Editing a minibinder against a Streptomyces ASCH domain

The target is an ASCH domain-containing protein from Streptomyces.

Target sequence: MKALTVHQPWADAIAYGGKRTENRSWTPPAAVVGGTILIHAGKTFDAMARFLITDWDALDSWPDARGAVIATAVLTGSHRADGCCSPWGDPRGHHWQLADVQPLAEPVPCRGAQRLWAPTTATIQRIIRTAND

Starting binder: LKLAEKYLKLFKAAKGDAKKQREVLREFQDAIAKEVKGSPMLRRLVAIAKKNMLAMLDKYSKAGDKAGIKKVERAFNMFEKLIEKLRKEEAANQ

The predicted pose of the binder on its target:
């Protein structure tokens, strides 16, 4: 099971804000498409988000967990950006499509890594327990 | 730059006049856009921010949401500081 590290508040936008398009300069491996991925909130906050997200009240309400897995999602596919997937899709690069987003009952702390990465077996077991409540 | 200080004073002085407050915010964003006209990346960011800040002001004004108007007031200084930081970083990397 692979994880994707996302800067805040964009990770919370996926978990709680209805963001279903993630922007990357690369396409996902075919083996990961159609499977579950873990949404990992990184340690970094994108300060520009205040000015790119229209619903400031929603933004201000989100938990802002850092260095933790906060949700699961199904990666349904990707496509090249073509002025599509507003408001979350960038005009360039690749749009990764997410479905069945399930926020965890509580964040599961762990270190992130670049690109798609594999959490430890112990971390995956904690995530499964948290998802089952 | 002290663009945010100038326009925030005008914005506060226009309290209760949504049309005037909207015009002040538009003028602030246009003034910032002039300061970054040599940077395609920063011009794009300012254009997006202008659209979004005006939309949020319109929402809060229509709802009579005083707390929301305060968020718009704080955004003047926040946005200017962020743009100054990004402009300096871009200049340092050329």

All structures and binding effects here are a model's predictions, presumably reasonable but never measured.

Round 1. What follows from changing the binder's Leu45 to Ile, Asn52 to Trp and Lys71 to Ile? On the target, Leu45 touches Met48, Asn52 hydrogen-bonds to the Phe51 and Leu52 backbone, and Lys71 lies against Trp56 while pairing with Asp57 and Asp60.

Result: Predicted binding is greatly reduced, with no reliable pose. Losing both polar anchors is a plausible cause. The starting binder remains the parent sequence.

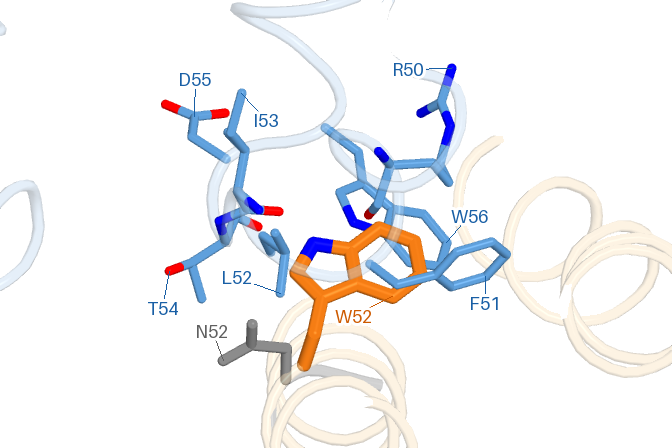
Asn52 to Trp, overlaid on the earlier pose near target residues Arg50 through Trp56, with the old side chain gray, the new orange and the target blue. Here and below, any dashes link polar atoms that lie close in one sampled model; the text goes by what most predictions agree on, which may be fewer bonds.

Round 2. What does Leu86 to Tyr do? This helix 4 leucine only grazes the target's Met48.

Result: The edit is predicted to be very helpful and enters the parent sequence. Tyr86 rests on target Met48, probably covering it better. Binder Phe79 also reaches that methionine as Leu45 leaves it, and Asn52 gains a hydrogen bond to target Thr54.

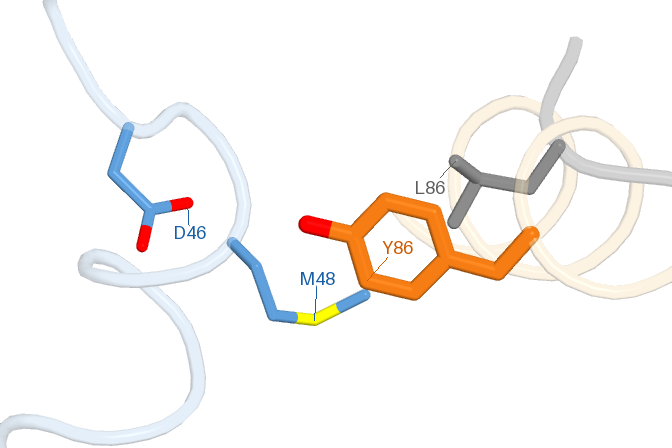
Leu86 to Tyr, with target Asp46 and Met48.

Round 3. How do Arg44 to Val, Met53 to Tyr and Leu82 to Ile fare? The original residues touch, respectively, the target's Pro91, its Phe51 and Trp56, and its Ala47, Met48 and Phe51.

Result: They are predicted to destabilize the complex severely and are dropped. The binder's placement becomes uncertain, perhaps because the new shapes fit poorly around target Phe51.

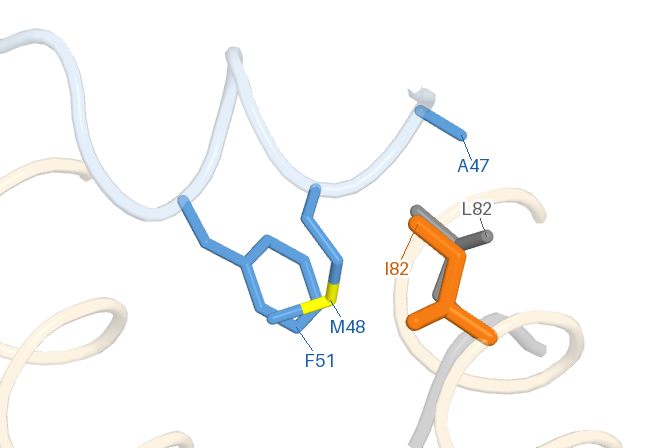
Leu82 to Ile, with target Ala47, Met48 and Phe51.

Round 4. What about Val46 to Ile, Met56 to Ala, Lys59 to Glu and Lys71 to Arg? Val46 has no lasting contact, Met56 and Lys71 touch target Trp56, and both lysines pair with target Asp57, Lys71 also with Asp60.

Result: The set is predicted to be very harmful, yields no dependable pose and is discarded. Glu59 could repel the aspartate that lysine attracted.

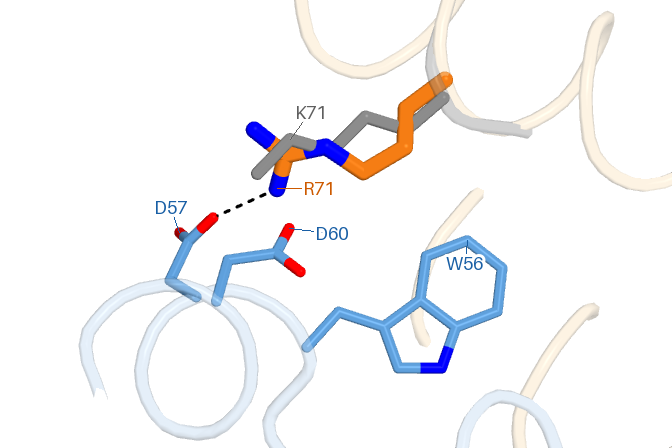
Lys71 to Arg, with target Trp56, Asp57 and Asp60.

Round 5. What happens with Ala49 to Asn, Met53 to Glu and Tyr86 to Phe? On the target, Ala49 brushes Phe51, Met53 meets Phe51 and Trp56, and Tyr86 covers Met48.

Result: Predicted binding is sharply reduced and the pose is unresolved, so the parent sequence stands. Burying a carboxylate against aromatic rings is probably costly.

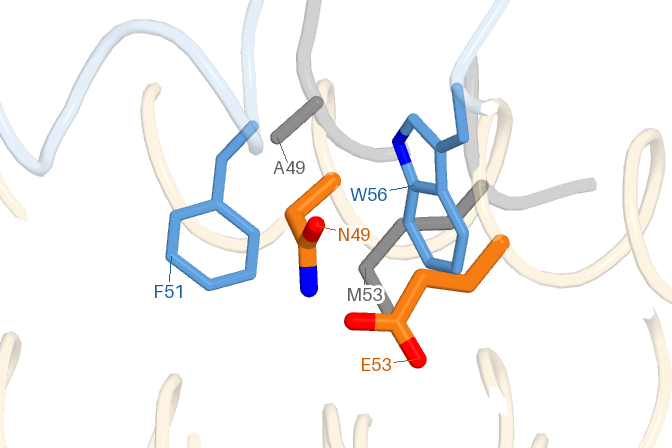
Met53 to Glu and Ala49 to Asn, with target Phe51 and Trp56.

Round 6. What is the effect of Arg44 to Leu, Ile48 to Met and Tyr60 to Leu? The existing residues touch target Pro91, touch target Leu52 and hydrogen-bond to target Asp57, respectively.

Result: These edits are predicted to be very harmful and are rejected. No trustworthy pose emerges. Leucine cannot replace tyrosine's hydrogen bond, which may contribute.

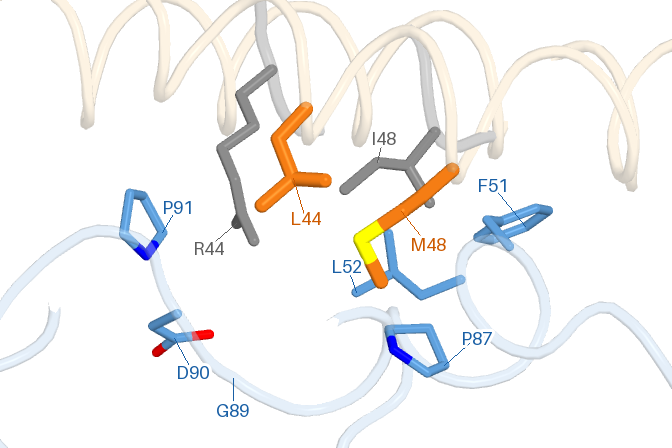
Ile48 to Met and Arg44 to Leu, with target Phe51, Leu52 and Pro91.

Round 7. How does the complex respond to Met56 to Ala, Tyr60 to Lys and Met78 to Glu? The methionines lie against target Trp56 and Phe51, respectively, and Tyr60 bonds to target Asp57.

Result: Predicted binding is reduced, and the parent sequence is retained. Ala56 still touches target Trp56 and Lys60 pairs with target Asp57, but binder Met53 and Lys71 lose those respective contacts. Glu78 scarcely reaches target Phe51. The new salt bridge apparently cannot offset the losses.

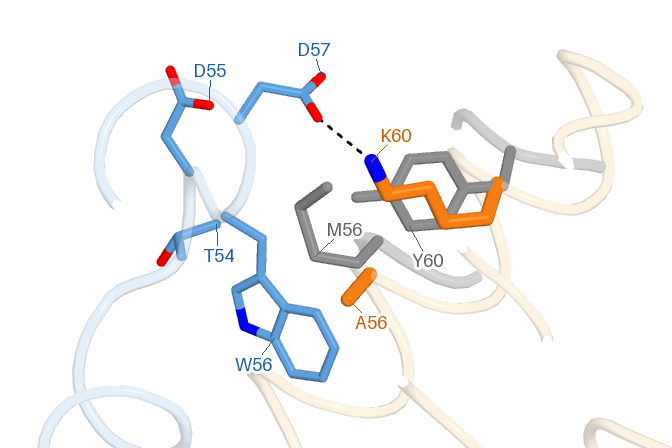
Met56 to Ala and Tyr60 to Lys, with target Thr54 through Asp57.

Round 8. What does Leu82 to Phe do? The leucine, on helix 4, nestles against target Ala47, Met48 and Phe51.

Result: It is predicted to destabilize the complex greatly and is dropped. Phe82 keeps the same partners, while binder Asn52 loses its hydrogen bond to target Thr54. The contacts explain little, though the ring may be too bulky.

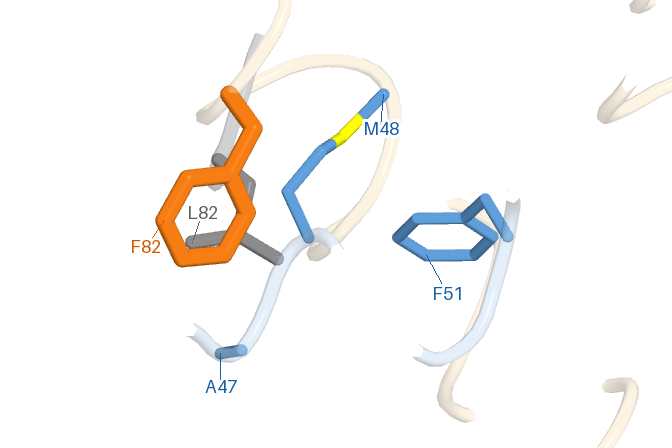
Leu82 to Phe, with target Ala47, Met48 and Phe51.

Round 9. What comes of Ala49 to Arg, Met78 to Leu and Phe79 to Tyr? All three border target Phe51, Ala49 only faintly, and Phe79 also touches target Met48.

Result: Predicted binding is much reduced, no clear pose forms, and none is kept. A long charged side chain and an added hydroxyl may both suit this oily patch poorly.

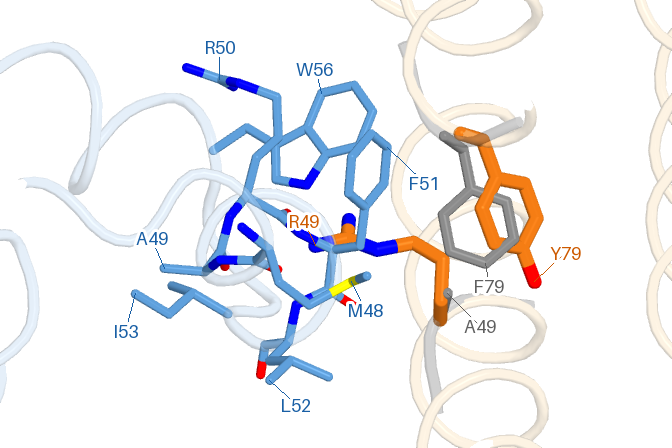
Ala49 to Arg and Phe79 to Tyr, overlaid on the earlier pose near target Met48, Phe51 and Trp56.

Round 10. What about Arg44 to Lys, Ala49 to Ile and Asn52 to Leu? On the target, Arg44 touches Pro91, Ala49 skims Phe51, and Asn52 hydrogen-bonds to Thr54 and the Phe51 and Leu52 backbone.

Result: The combination is predicted to be very harmful and is discarded, its placement uncertain. Leucine resembles asparagine in size but would leave the target's backbone groups unpartnered.

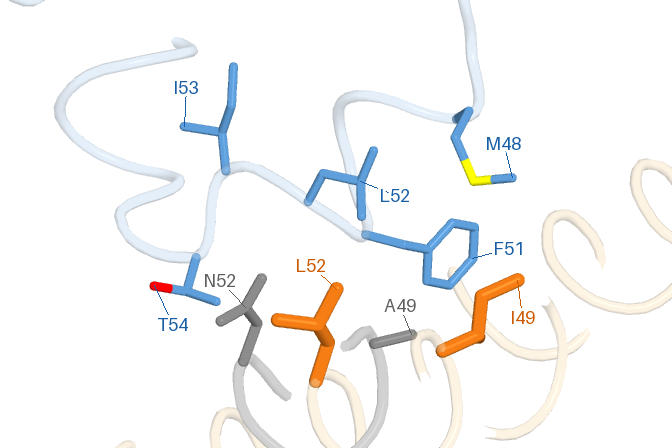
Asn52 to Leu and Ala49 to Ile, with target Phe51, Leu52 and Thr54.

Round 11. How does Leu45 to Glu fare? This helix 3 leucine now rests on target Leu52.

Result: Predicted binding is greatly reduced, so leucine stays. Glu45 still touches target Leu52 but approaches target Asp90, suggesting charge repulsion on top of a poorer nonpolar match.

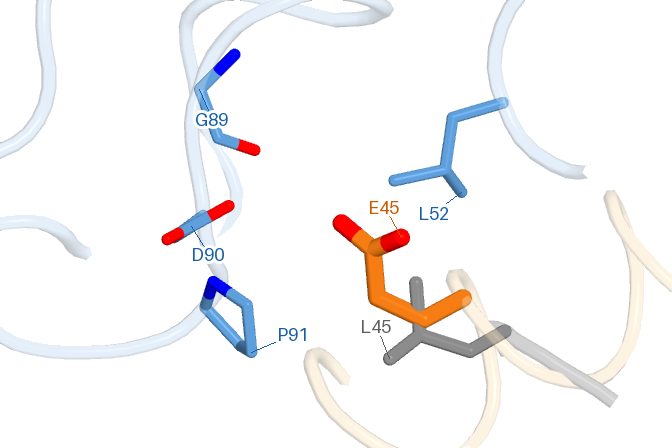
Leu45 to Glu, with the old binder overlaid on the new pose near target Leu52 and Asp90.

Round 12. What follows from Leu45 to Phe, Ile48 to Thr, Met56 to Gln and Asn77 to Val? Leu45 and Ile48 touch target Leu52, Met56 touches target Trp56, and Asn77 has no persistent partner.

Result: Together they are predicted to stabilize the complex, and all join the parent sequence. Phe45 spans target Met48, Phe51 and Leu52, while Thr48 still touches that leucine. Gln56 keeps its packing and hydrogen-bonds to the backbone of target Thr54 and Trp56, and Val77 makes no steady contact. Broader packing and the new bonds probably outweigh binder Arg44 leaving target Pro91 and two like-charge approaches, binder Arg44 to target Arg92 and binder Asp65 to target Asp57.

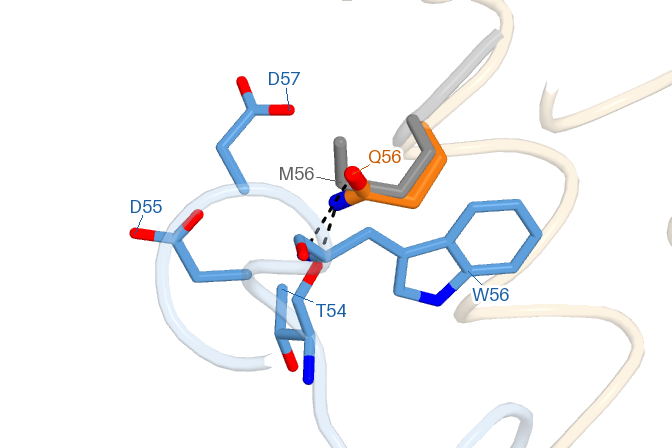
Met56 to Gln, with target Thr54 through Asp57.

Round 13. What do Val24 to Ile, Gln29 to Leu and Tyr86 to Leu do? The first two, on helix 2, have no stable target contact, and Tyr86 lies on target Met48.

Result: Predicted binding is improved, and all three enter the parent sequence. Leu86 now packs against target Met48, so tyrosine is not essential here. Helix 2 still makes no steady contact through either edit, and binder Ala49, Ala75 and Met78 lose some packing. The contacts do not explain the gain.

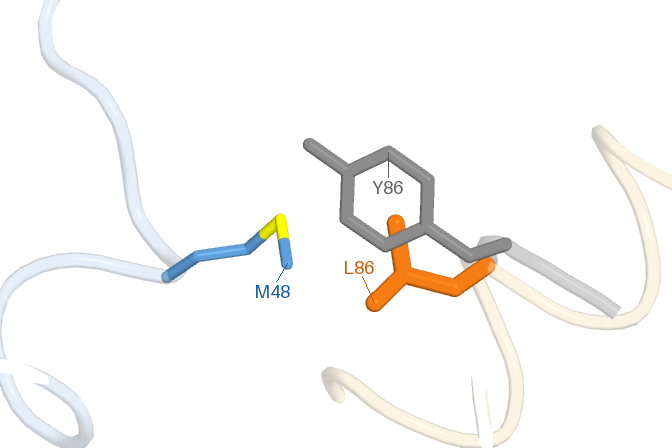
Tyr86 to Leu, with target Met48.

Round 14. What happens on reverting Phe45 to Leu, Thr48 to Ile and Gln56 to Met? On the target, Phe45 covers Met48, Phe51 and Leu52, Thr48 touches Leu52, and Gln56 bonds to the Thr54 and Trp56 backbone.

Result: The reversal is predicted to be very harmful and is rejected. Leu45 reaches only target Met48, Ile48 keeps its partner, and Met56 packs without hydrogen bonding. Although binder Asn52 regains its bond to target Thr54, the reverted trio appears to matter as a group.

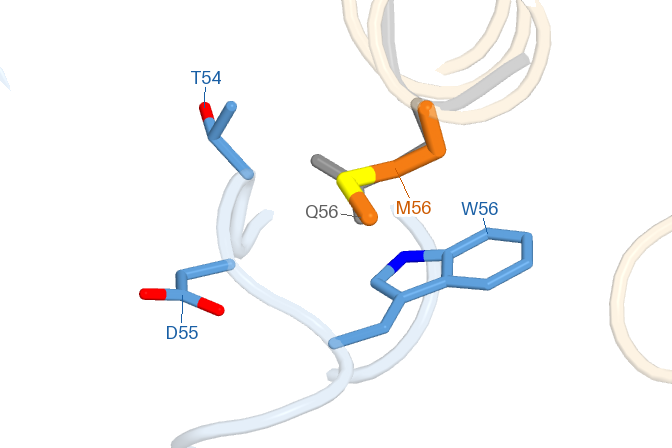
Gln56 to Met, with target Thr54, Asp55 and Trp56.

Round 15. How about Phe45 to Asn, Ala49 to Pro, Val72 to Ile and Phe79 to Ile? Phe45 covers target Met48, Phe51 and Leu52. Phe79 packs against target Phe51, which Ala49 grazes, and Val72 grazes target Trp56.

Result: Predicted binding is sharply reduced, leaving the parent sequence in place. Pro49, Ile72 and Ile79 all pack against the target, but Asn45 hardly reaches target Met48, and binder Gln56 loses a backbone bond. The missing rings are likely causes, and proline may distort helix 3.

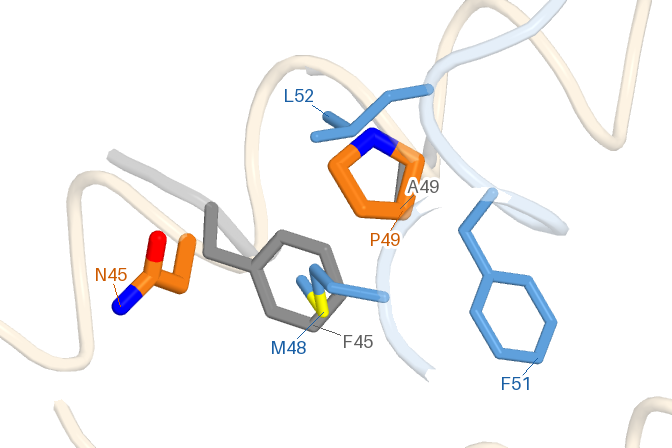
Phe45 to Asn and Ala49 to Pro, with target Met48, Phe51 and Leu52.

Round 16. What is the effect of Lys59 to Pro, Val72 to Phe and Leu82 to Gln? On the target, Lys59 pairs with Asp55 and Asp57, Val72 brushes Trp56, and Leu82 meets Ala47, Met48 and Phe51.

Result: They are predicted to destabilize the complex strongly and are dropped. The binder shifts, with Phe72 against target Thr54 and Trp56, Gln82 retaining only target Phe51, and Pro59 disengaged. Lost salt bridges and nonpolar packing probably outweigh the new ring's contacts.

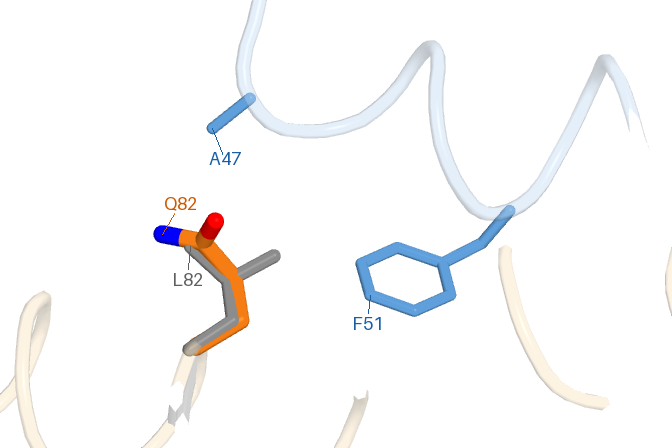
Leu82 to Gln, with the old binder overlaid on the new pose near target Ala47 and Phe51.

Round 17. What comes of Lys59 to Asn, Phe79 to Gly and Leu82 to Ser? Lys59 pairs with target Asp55 and Asp57, while the other two flank target Phe51.

Result: Predicted binding is greatly reduced, without a credible pose, and the edits are discarded. They remove a positive charge and probably hollow out the packing around target Phe51.

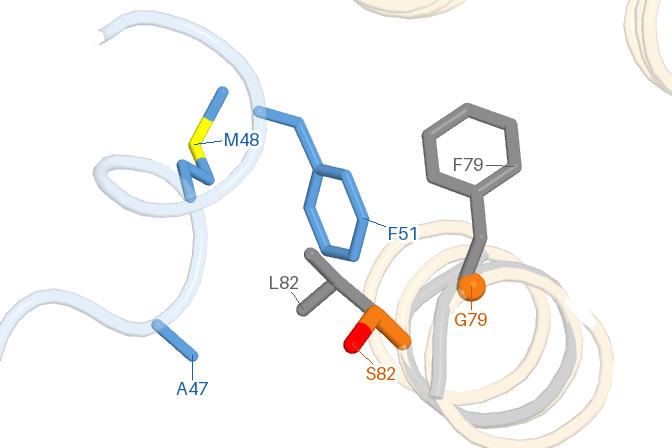
Leu82 to Ser and Phe79 to Gly, overlaid on the earlier pose near target Ala47, Met48 and Phe51.

Round 18. How do Ala49 to Trp, Asn52 to Trp and Gln56 to Val fare? Ala49 lies just beside target Phe51, while Asn52 and Gln56 hydrogen-bond to the target's backbone between Phe51 and Trp56.

Result: The set is predicted to be very harmful and is not kept. The pose is unresolved, plausibly because both amides are gone and the tryptophans crowd the interface.

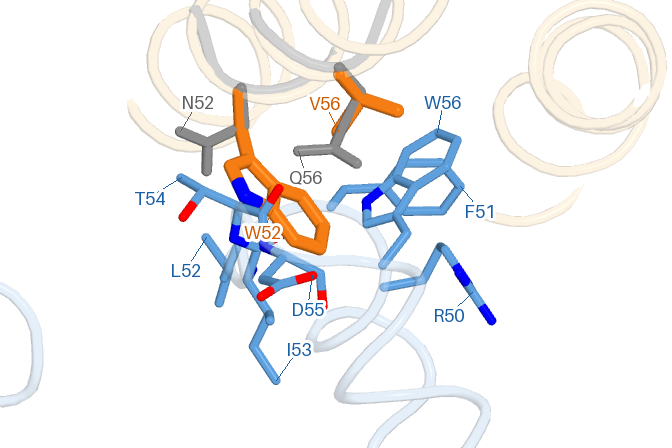
Asn52 to Trp and Gln56 to Val, overlaid on the earlier pose near target Arg50 through Trp56.

The best design comes from round 13, with a confidently modelled interface and predicted binding greatly improved over the start. It carries Val24 to Ile, Gln29 to Leu, Leu45 to Phe, Ile48 to Thr, Met56 to Gln and Asn77 to Val.

Final binder: LKLAEKYLKLFKAAKGDAKKQREILREFLDAIAKEVKGSPMLRRFVATAKKNMLAQLDKYSKAGDKAGIKKVERAFVMFEKLIEKLRKEEAANQ

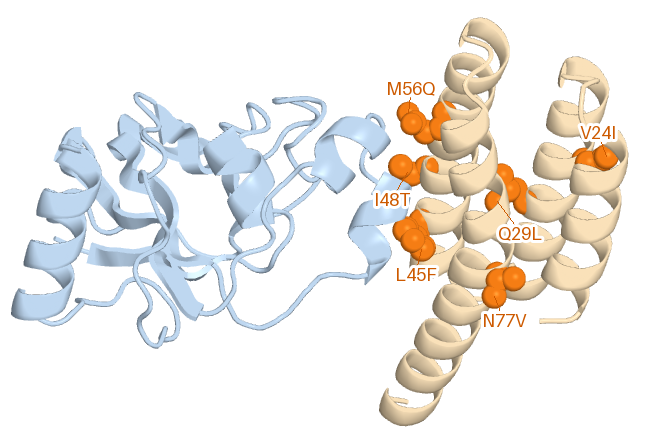
The final complex, with the target pale blue, the binder pale orange and side chains that differ from the start as orange spheres.

The predictions favor nonpolar cover from helices 3 and 4 over the target's Met48, Phe51, Leu52 and Trp56, supplied by binder Phe45, Met53, Phe79, Leu82 and leucine or tyrosine at 86. They favor amides at binder positions 52 and 56 to meet the target's backbone, and Lys59, Tyr60 and Lys71 facing the target's Asp55, Asp57 and Asp60. Single edits argue against an acid at binder position 45 and phenylalanine at 82. Grouped edits argue, less certainly, against enlarging the binder's Ala49, putting prolines in helix 3, or stripping away its backbone-binding amides and aspartate-facing lysines.